A tryptophan, the only one in the target sequence, lies on one of the strands that form this site on bacterial maltose O-acetyltransferase. Elsewhere in the site are glycines, small hydrophobic side chains and a charged stretch near the chain's end. The binder is an antibody Fv. Every structure and every effect on binding described here is predicted by computation rather than measured.

Target sequence: MALGGITIEDNVQIGPNVTLLTANHDIKQMNILNTKPIHIKQGAWIGARAIILPGITIGEHAIVGAGSVVTKSVANFDVVAGNPAKVIKRNGESHG

Starting design: VH: QVQLQQWGAGLLKPSETLSLTCGVYGESYSFDAWSWVRQPPGKRLEWIGEILPNGRTFYHPSLKSRVTISLDMSKNQFSLNLTSVTAADTAVYFCARLDFETPVGLDPWGQGTLVTVSS VL: DIQMTQSPSFVSASVGDRVTITCRASQGDDNLLAWYQQKPGKAPKLVIYADNNLQSGVPSRFSGSGSGTEFTLTISSLQPEDFATYYCQHNGQYTSFGQGTKLEIK

In silico complex, binder last:
């Protein structure tokens, strides 16, 4: 569901069955949608079946591992994986 | 159901280049990372480096000046080159997969290749 | 730059015993650990990934715990096939392995 907007920059790769969520419902107030945009920055890689929660920014050249549930924004060049996703590699030395 | 099989020359002279290849067989390839690890006789496992799906590499700082890890998507293979070898590079070399669905852990591993650098 | 220190270096124990192996990281933040079993002449086998997740096909007597700087691998009831060397592995920018713990069955 993408009610709150999705921005995808150049050279992003997104695997099959990726879910980008921009809306949450408040359980106590089910008639209210809380929308927060998703921003996927240049060169990011999003693995198959990953789920990106509302309000998340995926940094430049970041990698989201397949099957991950991303609950917090991902820094540039970081690699995250798991449910909830955790950083498994930070800023690489090689960009090459 | 991924399987790794490795090959390359096992006997080198000092100053030569170690070159090993790991073939990737089975289901998935495109979103995994590929690692090389070595084990000198009787010593601990030593991580050499890895290559990510987008081509980025990470190398152990002590080896960075001599190591290159490459990925050949068309052959489903990845390789290790280590230049200017010495007796200290004698070890069993393993390739391994970093599967992002079981993060942190390396599984599976190749069968290992003993590389001996003569004196 | 994270150094991994395992203790003890050597364990001699009987079948049925509970065995605990500790791995300590030199820095505390964001460490995720894996544990491996290695038998002589074989490649390592993944036992535990991401601190406490049991790898498929590994017996339930194996468990992992800990966070921050201190992590443990526990074998709740030692079996003869558990004789091996065990390694912890931190998976950061520069992956590093502990020095190993050799487990002998009496």

Numbering is sequential along each chain. Binder residues are marked heavy-chain or light-chain, and all others belong to the target. Each trial is compared with the parent, the best design so far, and its changes carry forward only where stated.

Q: In CDR-H2, heavy-chain Arg56 rests against target Phe77 and hydrogen-bonds to the backbones of His61 and Phe77. In CDR-L3, the backbone of light-chain Gly92 hydrogen-bonds to Lys89. What follows from heavy-chain Arg56Pro + light-chain Gly92Ser?

A: Predicted binding is unchanged. Proline gives up the hydrogen bonds but lies against target Phe77 and Gly92, while serine keeps the backbone bond to Lys89. The arginine's bonds seem dispensable in this setting.

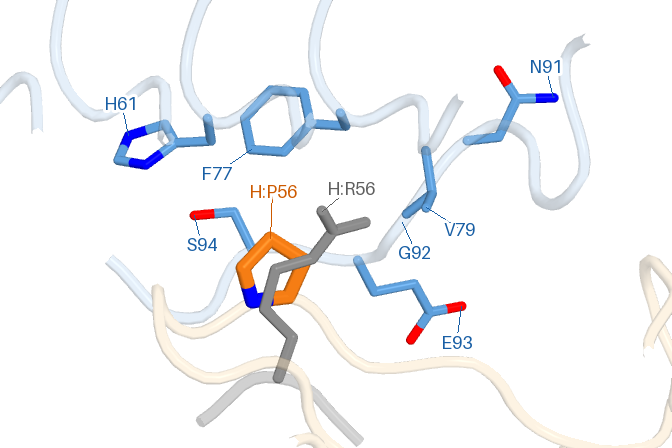
Heavy-chain Arg56Pro near target His61 and Phe77, with the old side chain gray, the new one orange and target residues blue. Throughout, dashed lines are the polar contacts of just the one model drawn; the text follows the consensus of the predictions, so the two can differ.

Q: Heavy-chain Phe100, in CDR-H3, covers target Gly65, Val79, Ala81 and Ile88. How does heavy-chain Phe100Asn fare?

A: There is a large predicted loss, and the complex cannot be modelled reliably. A small polar amide is probably a poor substitute for a broad ring on this nonpolar patch.

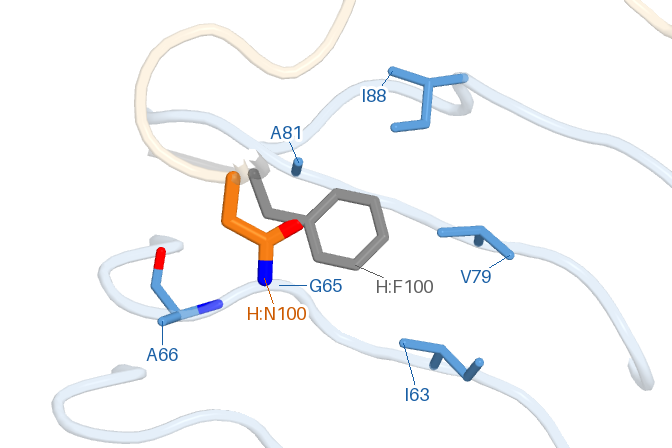
Heavy-chain Phe100Asn laid onto the parent's pose, with target Gly65, Val79, Ala81 and Ile88.

Q: Light-chain Asn91, in CDR-L3, only grazes target Ile88 and Lys89. What does light-chain Asn91Gly do?

A: The change is predicted to be tolerated, without a gain. Glycine still brushes Lys89, and the amide apparently contributes little to the interface.

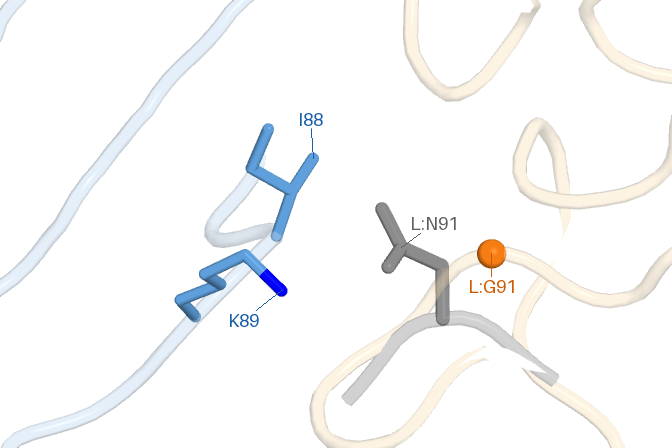
Light-chain Asn91Gly beside target Ile88 and Lys89.

Q: Heavy-chain Thr57, in CDR-H2, makes faint contact with target Ser94. What comes of heavy-chain Thr57Tyr?

A: Expected affinity stays about the same. Tyrosine lies along Glu93, Ser94 and His95 and hydrogen-bonds to Glu93, including backbone to backbone. These added contacts bring no evident benefit, perhaps because holding a chain end still has a cost of its own.

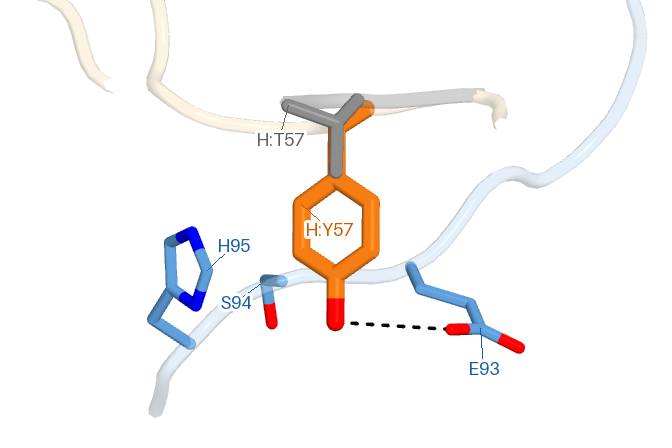
Heavy-chain Thr57Tyr with target Glu93, Ser94 and His95.

Q: Heavy-chain Asn54, in CDR-H2, contacts target Trp45 and Ile63. Heavy-chain Glu101, in CDR-H3, forms a salt bridge with Arg49 and touches Ala66, while light-chain Asn91 skims Ile88 and Lys89. What about heavy-chain Asn54Val + heavy-chain Glu101Tyr + light-chain Asn91Phe?

A: The combination is predicted to be severely damaging, and no dependable binding arrangement emerges. Removing the charge that pairs with Arg49 is a plausible cause, although the trial cannot separate it from the other changes.

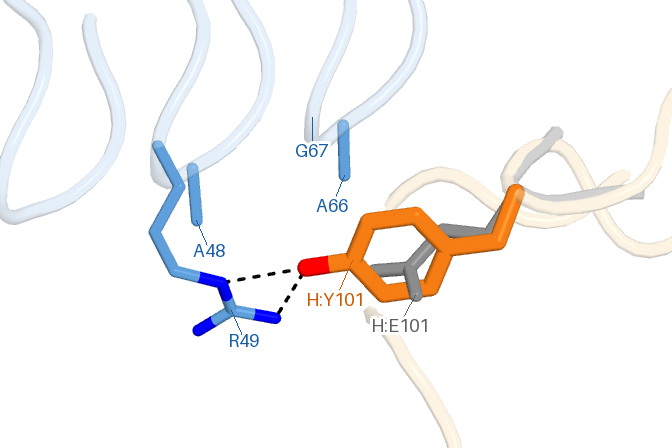
Heavy-chain Glu101Tyr near target Arg49, Ala66 and Gly67.

Q: Heavy-chain Asn54 sits on target Trp45 and Ile63, heavy-chain Thr57 just reaches Ser94, and light-chain Gly92 bonds through its backbone to Lys89. What results from heavy-chain Asn54Gln + heavy-chain Thr57Tyr + light-chain Gly92Tyr?

A: Predicted binding is improved, and this design becomes the parent. Glutamine keeps the contacts with Trp45 and Ile63, and heavy-chain Tyr57 again engages Glu93 through His95. Light-chain Tyr92 trades the Lys89 bond for packing against Val87 and Ile88 and a hydrogen bond to Arg90. A ring tipped with a hydroxyl plausibly suits that mixed surface. Heavy-chain Thr57Tyr alone made no difference, so the gain probably needs at least one of its companions.

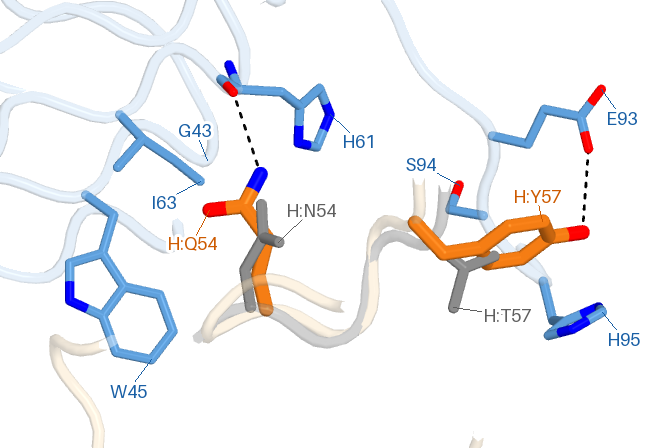
Heavy-chain Asn54Gln + heavy-chain Thr57Tyr with target Trp45, Ile63, Glu93 and His95.

Q: Light-chain Gln93, in CDR-L3, now lies against target Lys89 and Arg90. Its backbone hydrogen-bonds to Ile88 and Lys89, and its side chain to the Arg90 backbone. What is the effect of light-chain Gln93Ala?

A: The variant is expected to be a weaker binder. Alanine holds no lasting contact, and heavy-chain Glu50 and heavy-chain Arg56 lose some of theirs. The glutamine side chain may anchor the loop so that its backbone can pair with the target strand.

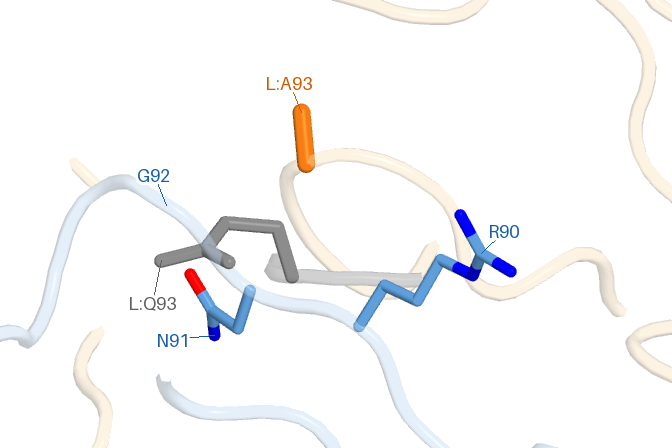
Light-chain Gln93Ala, with the parent laid onto the new pose, near target Arg90, Asn91 and Gly92.

Q: Heavy-chain Phe31, in CDR-H1, lies over target Gly15, Trp45 and Gly47. How does heavy-chain Phe31Trp compare?

A: There is no clear predicted gain or loss. Tryptophan keeps those contacts and adds Ile46, suggesting room for a larger ring but little reward for it.

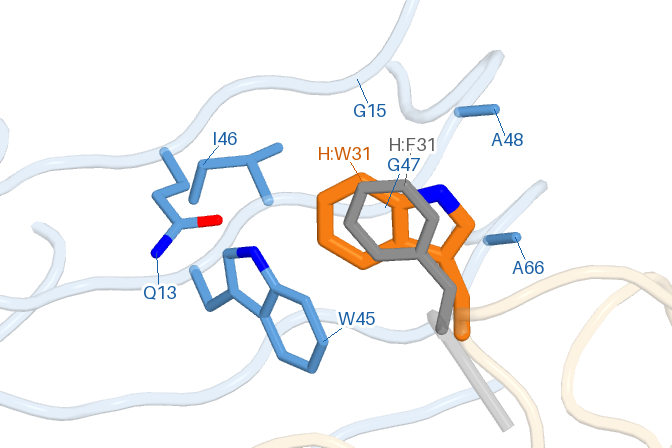
Heavy-chain Phe31Trp with target Gly15, Trp45, Ile46 and Gly47.

Q: Heavy-chain Phe58, in CDR-H2, presses against target Lys89, Asn91 and Gly92. What happens with heavy-chain Phe58Lys?

A: Predicted binding is sharply reduced. Lysine hydrogen-bonds to the Arg90 backbone, but the ring's packing disappears, as do hydrogen bonds from heavy-chain Arg56 to Asn91 and from heavy-chain Tyr57 to Glu93. The ring probably supports this whole stretch, and a positive charge may be unwelcome near Lys89 and Arg90.

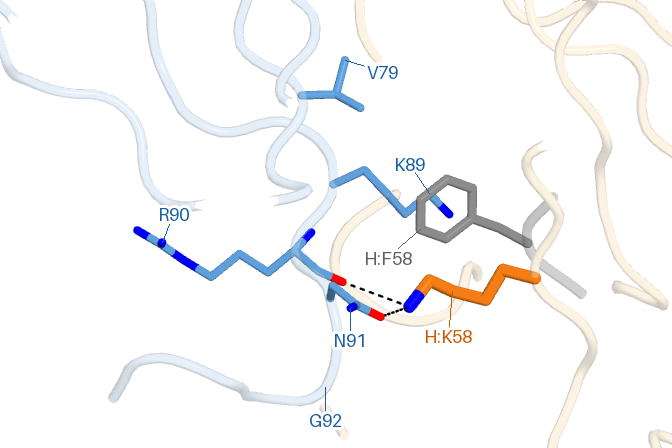
Heavy-chain Phe58Lys beside target Lys89, Arg90, Asn91 and Gly92.

Q: Heavy-chain Val104, in CDR-H3, hardly reaches target Ile88, and light-chain Asn91 brushes Ile88 and Lys89. Where does heavy-chain Val104Thr + light-chain Asn91Gly lead?

A: The pair is expected to enhance affinity, and both changes carry forward. Threonine settles against Ile88, which glycine only grazes. Heavy-chain Arg56 gains contact with Ile63, and heavy-chain Phe58 with Val79, so the loops may be seating more closely. The glycine change was neutral in an earlier parent, which points to the threonine or to the two acting together.

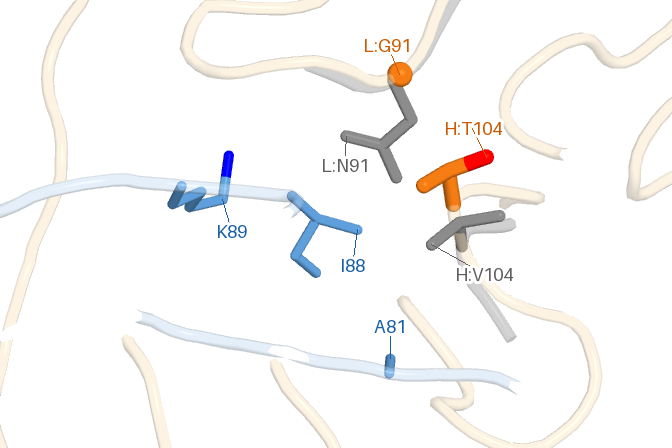
Heavy-chain Val104Thr + light-chain Asn91Gly near target Ala81, Ile88 and Lys89.

Q: Heavy-chain Arg56 bonds to the backbones of target His61, Phe77 and Asn91. Heavy-chain Phe58 contacts target Val79, Lys89, Asn91 and Gly92, and light-chain Gln93 bonds along Ile88 to Arg90. What follows from heavy-chain Arg56Leu + heavy-chain Phe58His + light-chain Gln93Ser?

A: This is expected to be a much weaker binder. Leucine packs without hydrogen bonding, histidine retains only target Lys89 and Gly92, and serine keeps only the bond to Arg90. The thinner network is a likely cause, though no single change can be blamed.

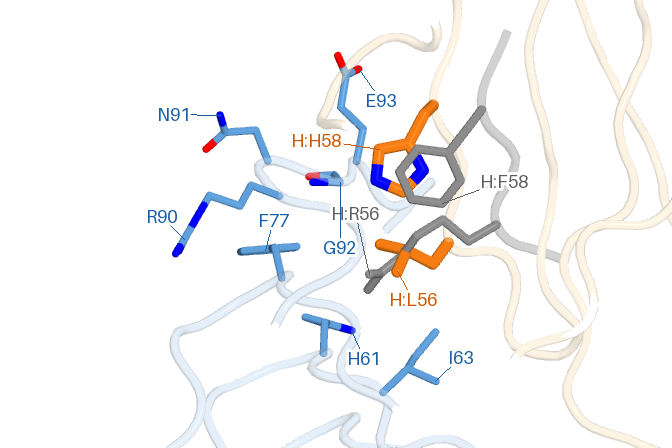
Heavy-chain Arg56Leu + heavy-chain Phe58His with target His61, Phe77, Asn91 and Gly92.

Q: In CDR-H2, heavy-chain Glu50 forms a salt bridge with target Lys89, and heavy-chain Tyr59 lightly touches His95. Heavy-chain Thr104 rests on Ile88. How does heavy-chain Glu50Ala + heavy-chain Tyr59Asp + heavy-chain Thr104Glu fare?

A: The predicted loss is large, leaving no trustworthy picture of the complex. Deleting the salt bridge or placing a charge against nonpolar Ile88 could be responsible, and the new aspartate may also contribute.

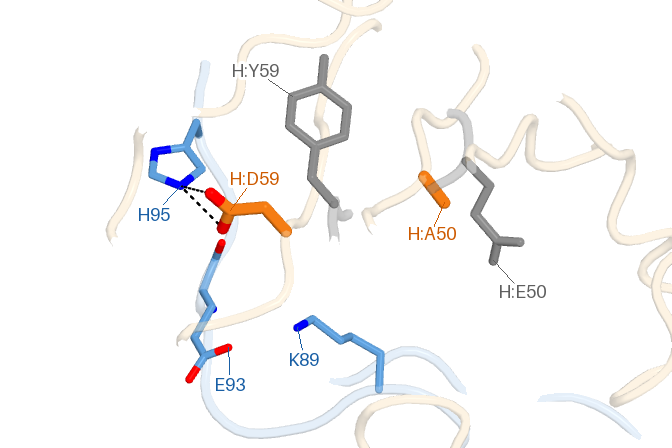
Heavy-chain Glu50Ala + heavy-chain Tyr59Asp near target Lys89, Glu93 and His95.

Q: Heavy-chain Phe100 sits against target Gly65, Ala81 and Ile88 in this parent. What does heavy-chain Phe100Leu do?

A: It is expected to reduce affinity. Leucine makes only glancing contacts across the patch, and heavy-chain Thr104 loses its hold on Ile88. Together with the asparagine trial, this suggests that the patch needs the ring's size and shape as well as its hydrophobicity.

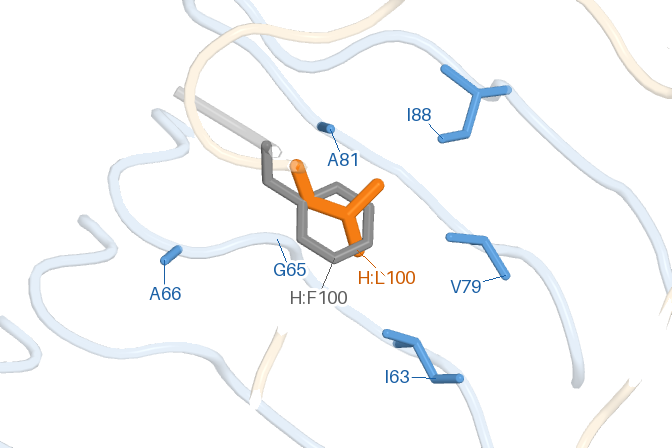
Heavy-chain Phe100Leu with target Gly65, Val79, Ala81 and Ile88.

Q: Heavy-chain Glu50 pairs with target Lys89, heavy-chain Glu101 pairs with Arg49, and heavy-chain Arg56 bonds to the target backbone at His61, Phe77 and Asn91. What about heavy-chain Glu50Gln + heavy-chain Arg56Lys + heavy-chain Glu101Leu?

A: Predicted binding is greatly reduced, and the binder cannot be placed with confidence. Neither glutamine nor leucine can form a salt bridge, so lost charge pairing is a reasonable explanation, though the lysine's share is unknown.

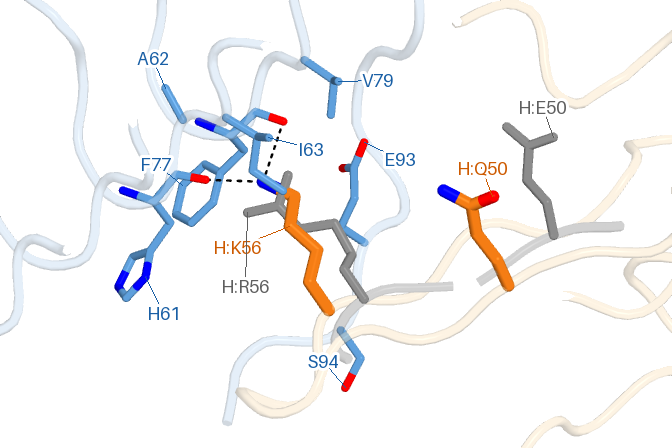
Heavy-chain Glu50Gln + heavy-chain Arg56Lys near target His61, Ile63, Phe77 and Glu93.

Q: Heavy-chain Phe31 still covers target Gly15, Trp45 and Gly47. What comes of heavy-chain Phe31Asp?

A: The change is predicted to be advantageous and joins the parent. Aspartate touches Trp45 and Ala66 and hydrogen-bonds to the Ala48 backbone. Heavy-chain Gln54 and heavy-chain Gly55 gain bonds to the backbones of Gly43 and His95, respectively, and heavy-chain Leu52 reaches Lys89. An accessible backbone amide may reward a short hydrogen-bond acceptor more than either aromatic ring.

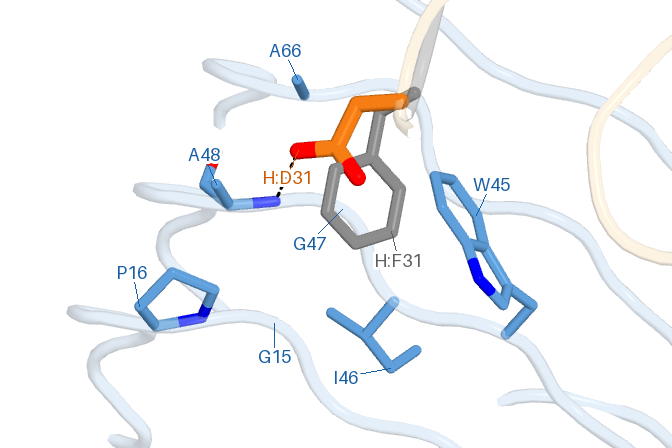
Heavy-chain Phe31Asp with target Trp45, Ala48 and Ala66.

Q: Heavy-chain Ser30, in CDR-H1, skims target Trp45, and heavy-chain Ile51, in CDR-H2, skims His95. Heavy-chain Arg56 makes its backbone-directed bonds and contacts target Ile63, Gly92 and Glu93. What results from heavy-chain Ser30Tyr + heavy-chain Ile51Tyr + heavy-chain Arg56Phe?

A: The set is predicted to be highly damaging. Neither tyrosine finds a stable contact, phenylalanine meets only Phe77, and heavy-chain Asp31 loses its bond to Ala48. The added bulk may distort the loops, but the individual effects remain unresolved.

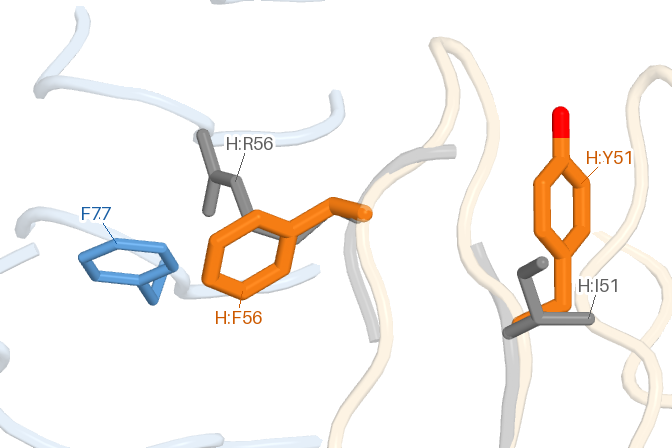
Heavy-chain Ile51Tyr + heavy-chain Arg56Phe, with the parent laid onto the new pose, near target Phe77.

Q: Heavy-chain Ala33, in CDR-H1, has no persistent contact with the target. How does heavy-chain Ala33Gly compare?

A: Predicted binding is essentially unchanged. Glycine makes no lasting contact either, and although heavy-chain Leu52 loses touch with Ile63, the methyl group seems to matter little.

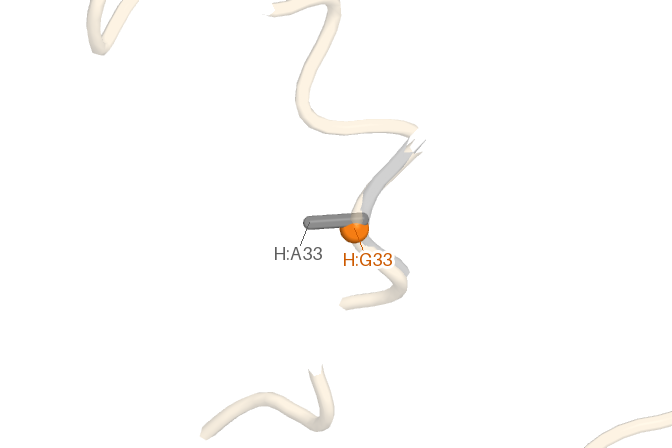
Heavy-chain Ala33Gly, with no target residue close enough to be drawn.

The best design overall carries heavy-chain Phe31Asp + Asn54Gln + Thr57Tyr + Val104Thr and light-chain Asn91Gly + Gly92Tyr. It is expected to be a much stronger binder than the starting design, and its interface is modelled with confidence.

Final design: VH: QVQLQQWGAGLLKPSETLSLTCGVYGESYSDDAWSWVRQPPGKRLEWIGEILPQGRYFYHPSLKSRVTISLDMSKNQFSLNLTSVTAADTAVYFCARLDFETPTGLDPWGQGTLVTVSS VL: DIQMTQSPSFVSASVGDRVTITCRASQGDDNLLAWYQQKPGKAPKLVIYADNNLQSGVPSRFSGSGSGTEFTLTISSLQPEDFATYYCQHGYQYTSFGQGTKLEIK

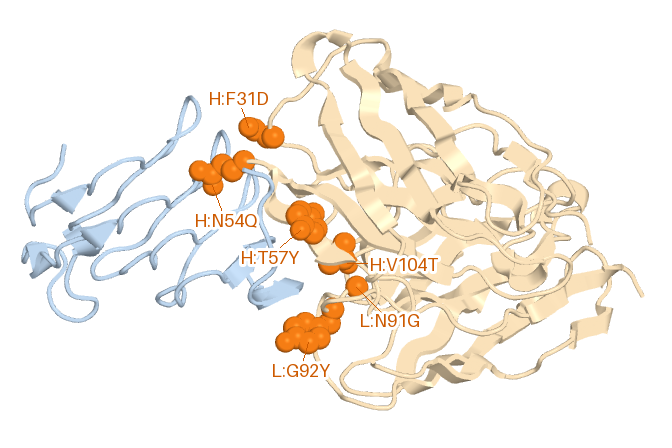
The whole final complex, with the target pale blue, the binder pale orange and side chains that differ from the start as orange spheres.

The predictions favor phenylalanine at heavy-chain 100, over target Gly65, Ala81 and Ile88, and at heavy-chain 58, against target Val79, Lys89, Asn91 and Gly92. They also favor polar side chains that reach the target's backbone: glutamine at light-chain 93 for Arg90, and aspartate at heavy-chain 31 for Ala48, near Trp45. Single changes support each of these choices.

Combined changes give less direct support for keeping heavy-chain Glu50 and heavy-chain Glu101 opposite Lys89 and Arg49, and for placing light-chain Tyr92 and heavy-chain Thr104 against Ile88. Heavy-chain Arg56 is a reasonable residue to retain, although the tolerated proline shows that it is not always required.

The predictions argue against smaller side chains at heavy-chain 100, lysine at heavy-chain 58, trimming light-chain 93 to alanine, and combinations that remove the salt bridges or crowd CDR-H1 and CDR-H2 with new rings. What they favor on this target is aromatic packing on its nonpolar patches, surrounded by paired charges and hydrogen bonds to its backbone.